The starting design was a 117-residue nanobody that sat against the target, a peptidase S24/S26A/S26B/S26C domain-containing protein from Rhizocola hellebori, using both its CDR loops and its framework.

Target sequence: MVLLLARRVLLVVRVSGPSMLPTFEHGDAVLAVRRGLGKRLRPGDIVVCRLPPAARGPDSLVIKRIREVDSDQVFLVGDGPHSYDSRQFGPIAAGHVVGRVIAHLRL

Starting nanobody: QVQLQESGGGLVQPGGSLRLSCAASGFTFSDYSMRWYRQAPGEEREFVAFIRKKGTWTNYADSVKGRFTISRDNGKNTLYLQMNSLKPEDTAVYFCVAEDEDGEYSWGQGTQVTVSS

Predicted complex (target, then binder):
């Protein structure tokens, strides 16, 4: 079924908090392509990540922008002025990226 | 069992330099990415510098870039932080951190750096 294949490739995530202002506001929905479809991560990409325990925030999933990427590490930043991100916890392994944001959904 | 011991901290005047060392044991040092964090009184721990296993890629907090250099000697199981052009805002306890393949951190006990005239 087309819907089953779409769920293997895509995910919808709700934005929480102010860290991606003004790009996304609290409550916005975004569409992401799941990691593993062959596309390399690049600076400027907006990604959904599951933060490792040492970088914990109140949520297990976060949305951040890649500022810098190496072959197996990403440096994450929020667009907002007071984002908790790699500026506080350093780069994280790229394996923690679960998807790349491709659309802002107006639901 | 991961063991990390920092040394080289102390009191230094603004504009001065210090070199921190972190002796590592109980694991295969060359297989671990390593980090420095710092914590000033009343503040949360913050990232300072990162060096990947194998030692080919580094990254720095914006506040220290250009002044601090992270390095490692895999033959001596030692991580280093060269701190130049020190400022009063660099005053903190500095922690050596090892990151295993699961992303779990092991922390040293810390070494105090005080930058004061």
């Amino acid at each position: 079924m087309v819907l089953l294949l779409a769920r293997r490739v895509l995910l919808v995530v709700r934005v929480s908090g102010p860290s991606m202002l003004p790009t996304f506001e609290h409550g916005d929905a975004v569409l992401a392509v799941r990691r593993g479809l062959g596309k390399r991560l690049r600076p400027g990409d907006i990604v959904v990540c599951r933060l490792p325990p040492a970088a914990r925030g109140p949520d297990s999933l976060v949305i951040k922008r890649i500022r810098e990427v190496d072959s197996d590490q990403v440096f994450l930043v929020g667009d907002g002025p007071h984002s908790y991100d790699s500026r506080q916890f350093g780069p994280i392994a790229a394996g923690h990226v679960v998807g790349r944001v491709i659309a802002h959904l107006r639901l | 069992q991961v063991q990390l011991q920092e040394s080289g901290g102390g009191l230094v005047q603004p504009g001065g330099s210090l070199r921190l060392s972190c002796a590592a044991s109980g694991f295969t040092f060359s297989d671990y990415s390593m980090r420095w964090y710092r914590q000033a009184p009343g503040e949360e721990r913050e990232f300072v510098a990162f060096i990947r296993k194998k030692g080919t890629w580094t990254n720095y907090a914006d506040s220290v870039k250009g002044r601090f250099t992270i390095s490692r000697d895999n033959g001596k199981n030692t991580l280093y932080l060269q701190m130049n052009s020190l400022k009063p805002e660099d005053t903190a306890v500095y922690f050596c951190v090892a990151e295993d393949e699961d992303g779990e951190y092991s922390w040293g006990q810390g070494t105090q750096v005080t930058v004061s005239s």

Numbering runs sequentially along each chain, not by an antibody scheme. All structures and outcomes here were computed rather than measured, with each effect reflecting a model's assessment of the predicted interface.

The binder's Arg35 (CDR1) hydrogen-bonded to the target backbone at Phe89 and Pro91, while framework Tyr37 and Phe47 met the same stretch. In CDR2, Phe50, Trp57 and Asn59 gathered around target Pro91, and Arg52 formed salt bridges with target Asp70 and Asp72. Framework Asp62 paired with target Arg67, and Tyr105 in CDR3 rested on target Ala54. This was the first working design, the one against which variants were compared until replaced.

The first variant, W57R, was a poorer predicted binder. The binder's Trp57 had lain across target Glu68, Asp70, Gln73 and Pro91, and with arginine the model found no reliable placement. A positive charge near two acids apparently could not substitute for the broad ring.

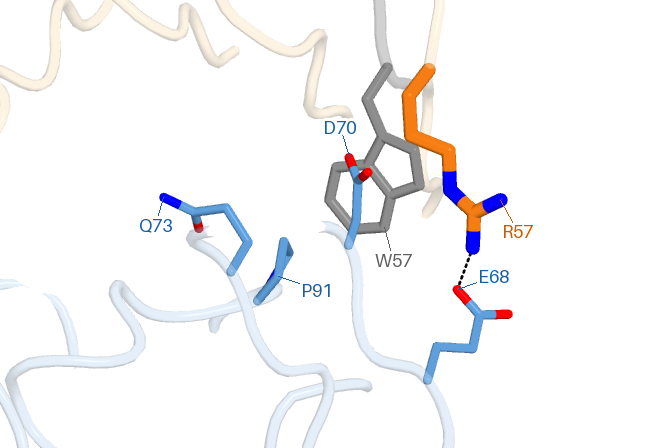
W57R, with the old side chain in gray, the new one in orange, and target Glu68, Asp70, Gln73 and Pro91 in blue. Dashes in these pictures mark polar contacts in a single prediction; the discussion ignores those that don't recur across predictions.

R35Q had a large negative predicted effect. Arginine had hydrogen-bonded to the backbone of target Phe89 and Pro91, and the variant's position was uncertain. Glutamine can also donate hydrogen bonds, but may be too short to reach.

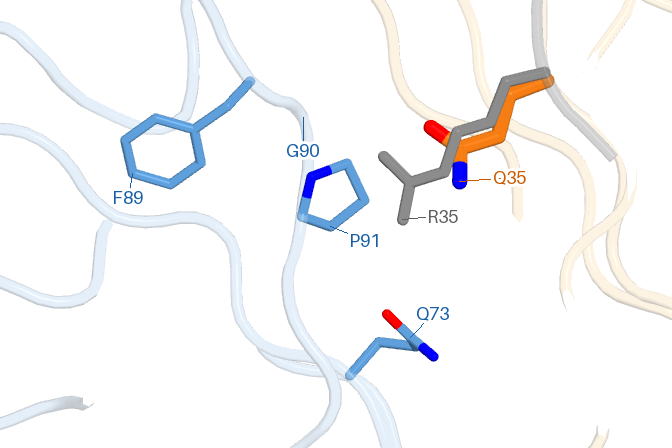
R35Q beside target Gln73, Phe89, Gly90 and Pro91.

R35M+F50Y+E104Q was far less likely to bind, by the model. It removed Arg35's hydrogen-bonding group, added a hydroxyl to the ring facing target Gln73 and Pro91, and neutralized a CDR3 residue that only grazed target Pro53. No dependable complex emerged, and this variant alone could not separate the three effects.

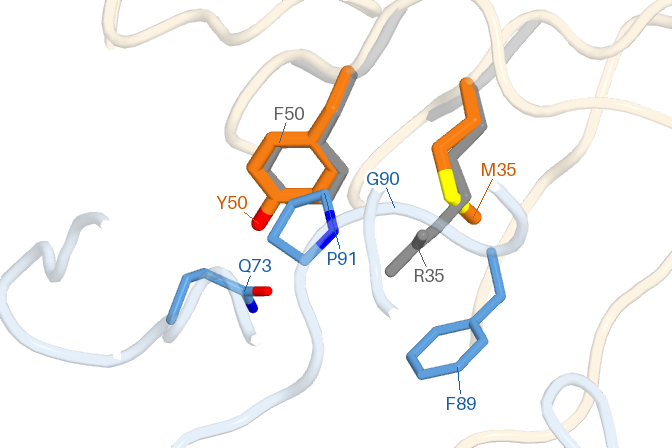
F50Y and R35M, laid onto the earlier design's pose, near target Gln73, Phe89 and Pro91.

R35E was predicted to diminish binding greatly, and no clear binding mode remained. Glutamate's carboxylate cannot donate hydrogen bonds to backbone carbonyls, so it probably suited target Phe89 and Pro91 poorly.

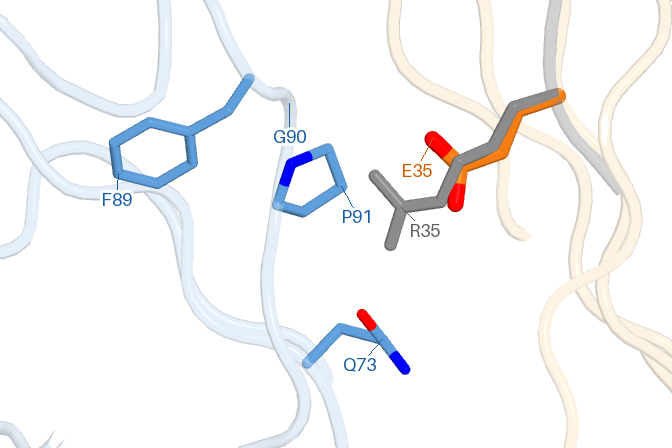
R35E, laid onto the earlier design's pose, with target Gln73, Phe89 and Pro91.

R35I was expected to be a much weaker binder. Isoleucine is short, branched and nonpolar, with nothing to replace arginine's bonds to the target backbone, and the model could not place the variant with any certainty.

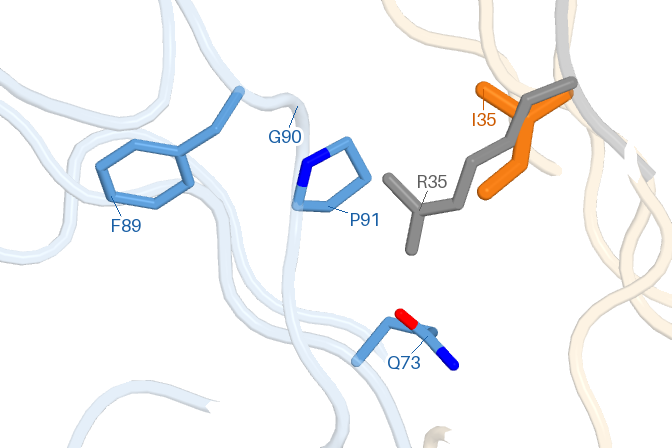
R35I facing target Gln73, Phe89, Gly90 and Pro91.

R52N+E101S+G103A was a better predicted binder and became the working design. At binder position 52, salt bridges to target Asp70 and Asp72 and a hydrogen bond to Ser71 gave way to a hydrogen bond with Asp70. In CDR3, position 101 had no lasting contact before or after, and position 103 went from brushing target Pro52 and Ala54 to brushing Ala93 and His96. Binder Arg35 lost its bond to target Phe89. These contacts do not explain the gain, and no single change can be credited.

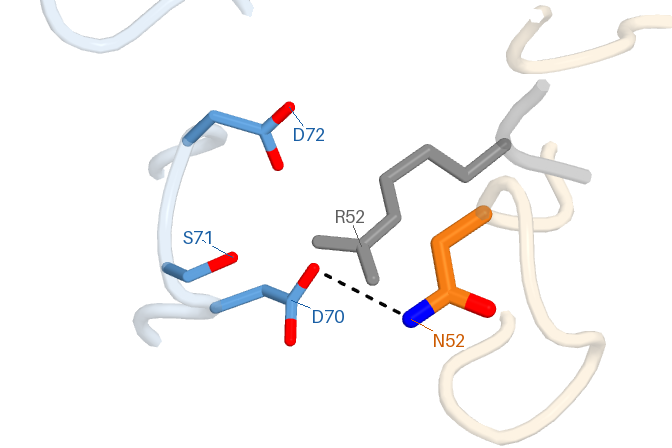
R52N beside target Asp70, Ser71 and Asp72.

For F50L, the predicted effect was negative. Leucine still lay against target Gln73 and Pro91, but binder Asn52 lost its bond to target Asp70, and binder Trp57 and Asp62 lost their packing with target Pro91 and Arg87, respectively. An aromatic ring here may help seat its neighbors.

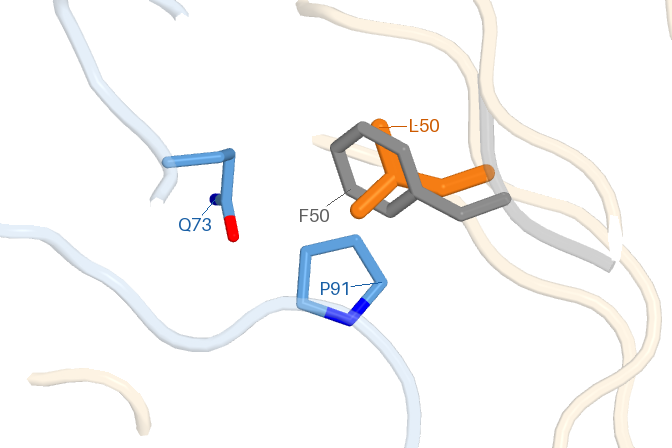
F50L against target Gln73 and Pro91.

W57D was a far poorer predicted binder, with no trustworthy docking. Tryptophan had covered target Glu68, Val69, Asp70, Gln73 and Pro91. Aspartate offers little surface, and its charge was probably repelled by that acidic patch.

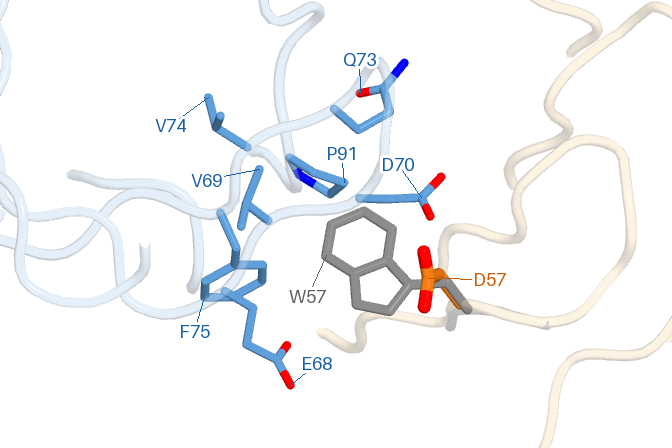
W57D, laid onto the earlier design's pose, near target Glu68, Asp70, Gln73 and Pro91.

R35F+N52G+W57H was predicted to diminish binding sharply. It removed the side chains that hydrogen-bonded to target Pro91 and Asp70 and shrank the ring at binder position 57. The modelled complex was too uncertain to interpret, and any of these changes could have contributed.

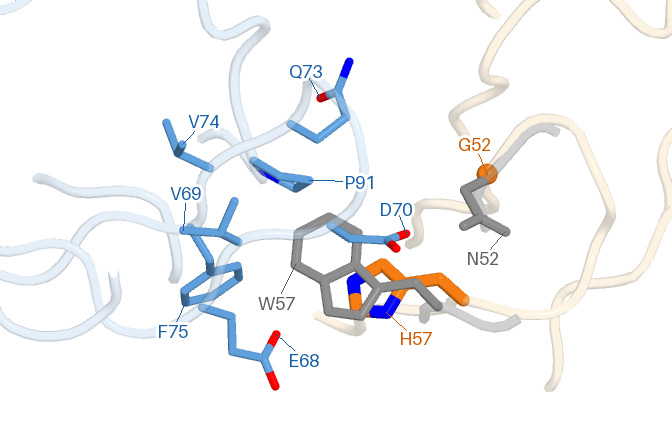
W57H and N52G with target Glu68, Asp70, Gln73 and Pro91.

F50D+E99Y+Y105F was much less likely to bind, by the model, which settled on no arrangement. An acid replaced the ring against target Gln73 and Pro91, a bulky tyrosine replaced a glutamate that skimmed target Gln73, and the ring on target Ala54 lost its hydroxyl. Lost packing at binder position 50 is a plausible cause, though it was not isolated.

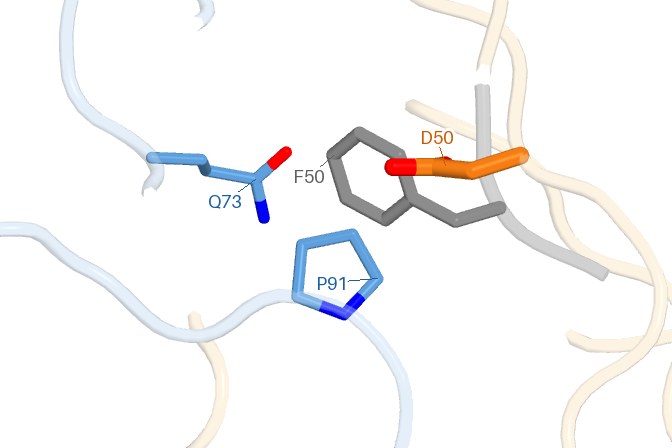
F50D next to target Gln73 and Pro91.

S33A+R35Y+Y105I was expected to be a weaker binder, and the nanobody shifted on the target. Its Tyr35 kept a hydrogen bond to the backbone of target Pro91, its Ala33 grazed target Gln73 as serine had, and its Ile105 met target Pro53 instead of Ala54. Binder Glu99 gained bonds to target Ala93 and His96, while binder Phe47, Asn59 and Asp62 lost contacts with target Pro91, Glu68 and Arg87, respectively. Tyrosine, a long hydrogen-bond donor, may partly stand in for arginine.

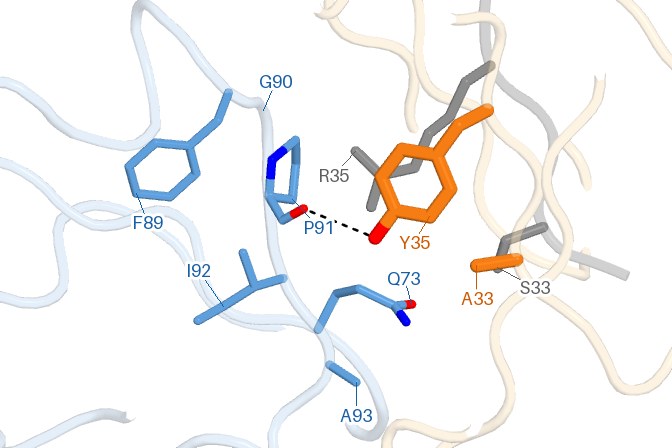
R35Y and S33A near target Gln73, Phe89, Pro91 and Ala93.

With F50Y, the predicted effect was about neutral, and the working design kept phenylalanine. Tyrosine made the same contacts with target Gln73 and Pro91, although binder Trp57 no longer lay against that glutamine. Together with the leucine result, this suggests that the ring mattered and the hydroxyl added little.

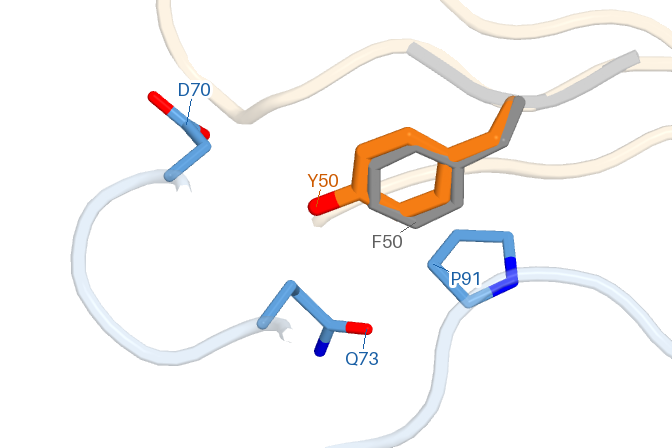
F50Y beside target Asp70, Gln73 and Pro91.

S33N was predicted to boost binding greatly and was carried into the working design. Serine in CDR1 had only brushed target Gln73, whereas asparagine hydrogen-bonded to target Asp72. Binder Asn52 also gained packing against target Asp70, while binder Asn59 lost its bond to target Glu68. The longer amide side chain probably reached an acid that serine could not.

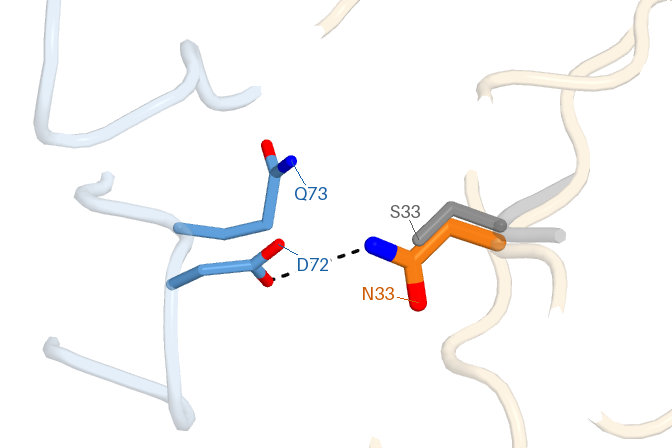
S33N with target Asp72 and Gln73.

N59F+E99R+Y105F had a large negative predicted effect and left the binding mode unresolved. In the working design, Asn59 had rested against target Phe75 and Pro91, Glu99 had hydrogen-bonded to target Gln73, and Tyr105 had lain on target Ala54. Crowding at position 59 or the reversed charge at 99 might be responsible, but neither was tested alone.

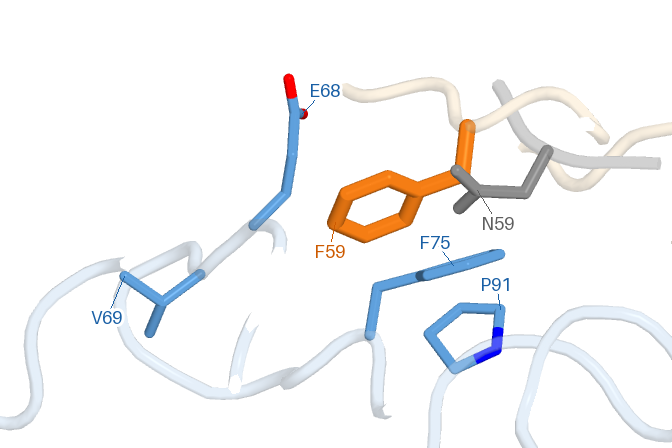
N59F near target Glu68, Val69, Phe75 and Pro91.

W57Y+E99I+Y105A was a much poorer predicted binder and could not be placed reliably. Binder Trp57 had by now been hydrogen-bonding to target Glu68 as well as covering the patch around Phe75 and Pro91. The variant reduced that ring, removed the group bonded to target Gln73 and trimmed the side chain on target Ala54, so the loss may have been shared.

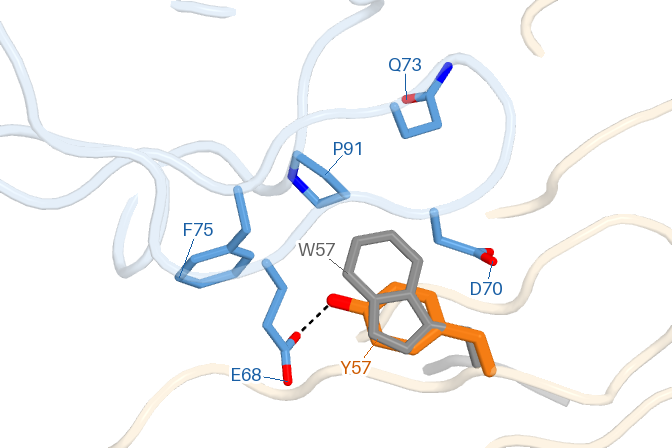
W57Y among target Glu68, Asp70, Gln73, Phe75 and Pro91.

R35M, now on its own, was expected to be a far weaker binder. Arginine had bonded to target Gln73 and the backbone of Pro91, whereas methionine held no consistent contact. Framework Tyr37 and Phe47 regained bonds to the target backbone, but losses elsewhere included binder Asn33's bond to target Asp72. Length without a polar tip seemed insufficient.

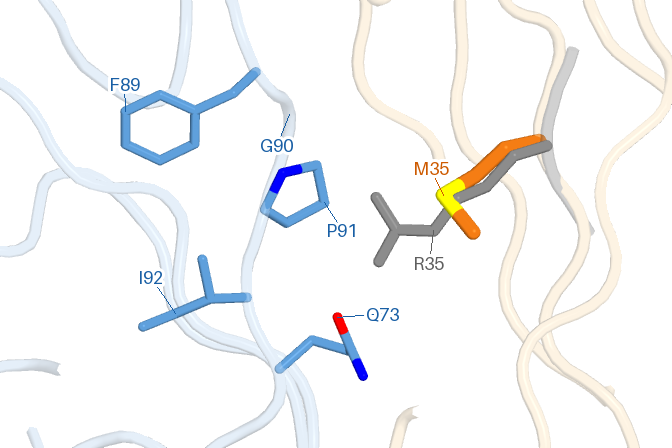
R35M facing target Gln73, Phe89, Pro91 and Ile92.

R35T made the design far less likely to bind, by the model. Threonine kept neither of arginine's partners, target Gln73 and Pro91, presumably because its hydroxyl lies too close to its own backbone. Binder Tyr37 gained contacts with target Ala54 and Phe89, but binder Asn33 lost its bond to target Asp72, and binder Asn52 and Phe47 lost packing.

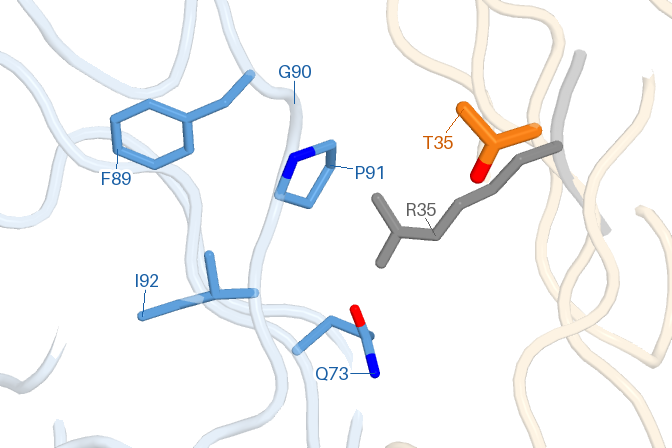
R35T beside target Gln73, Phe89, Pro91 and Ile92.

The best design overall carried S33N+R52N+E101S+G103A. It was a far better predicted binder than the starting nanobody, and its interface was modelled with confidence.

Final sequence: QVQLQESGGGLVQPGGSLRLSCAASGFTFSDYNMRWYRQAPGEEREFVAFINKKGTWTNYADSVKGRFTISRDNGKNTLYLQMNSLKPEDTAVYFCVAEDSDAEYSWGQGTQVTVSS

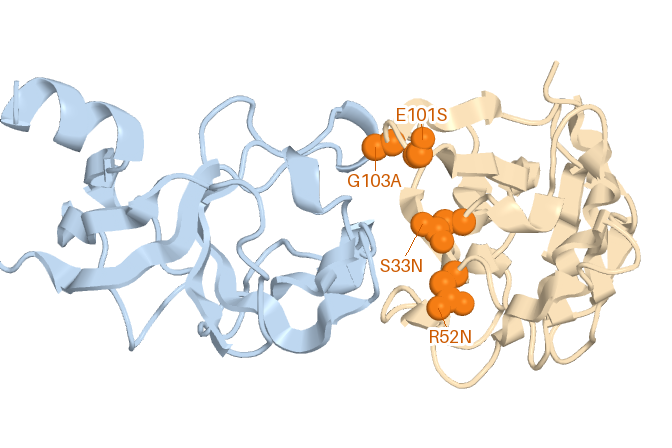
The whole final complex, with the target in pale blue, the binder in pale orange and the side chains that differ from the start as orange spheres.

Against this target, the predictions favored a binder that surrounds Pro91 and Gln73 and offers hydrogen bonds to the nearby acids Glu68, Asp70 and Asp72. Binder position 35 did best with arginine, a long donor that reached target Gln73 and the Pro91 backbone. Position 57 favored tryptophan's broad face, and position 50 an aromatic ring, either phenylalanine or tyrosine. Asparagine at 33, bonded to target Asp72, gave the clearest gain. Asparagine at 52 bonded to target Asp70, although its benefit was never separated from the accompanying CDR3 changes.

Binder Phe47, Asn59, Asp62, Glu99 and Tyr105 also contacted the target, and binder Glu44 formed a salt bridge with target Arg56, but none was tested individually. The predictions argued against shorter, nonpolar or acidic replacements for the binder's Arg35, either charge at position 57, and loss of the ring at position 50.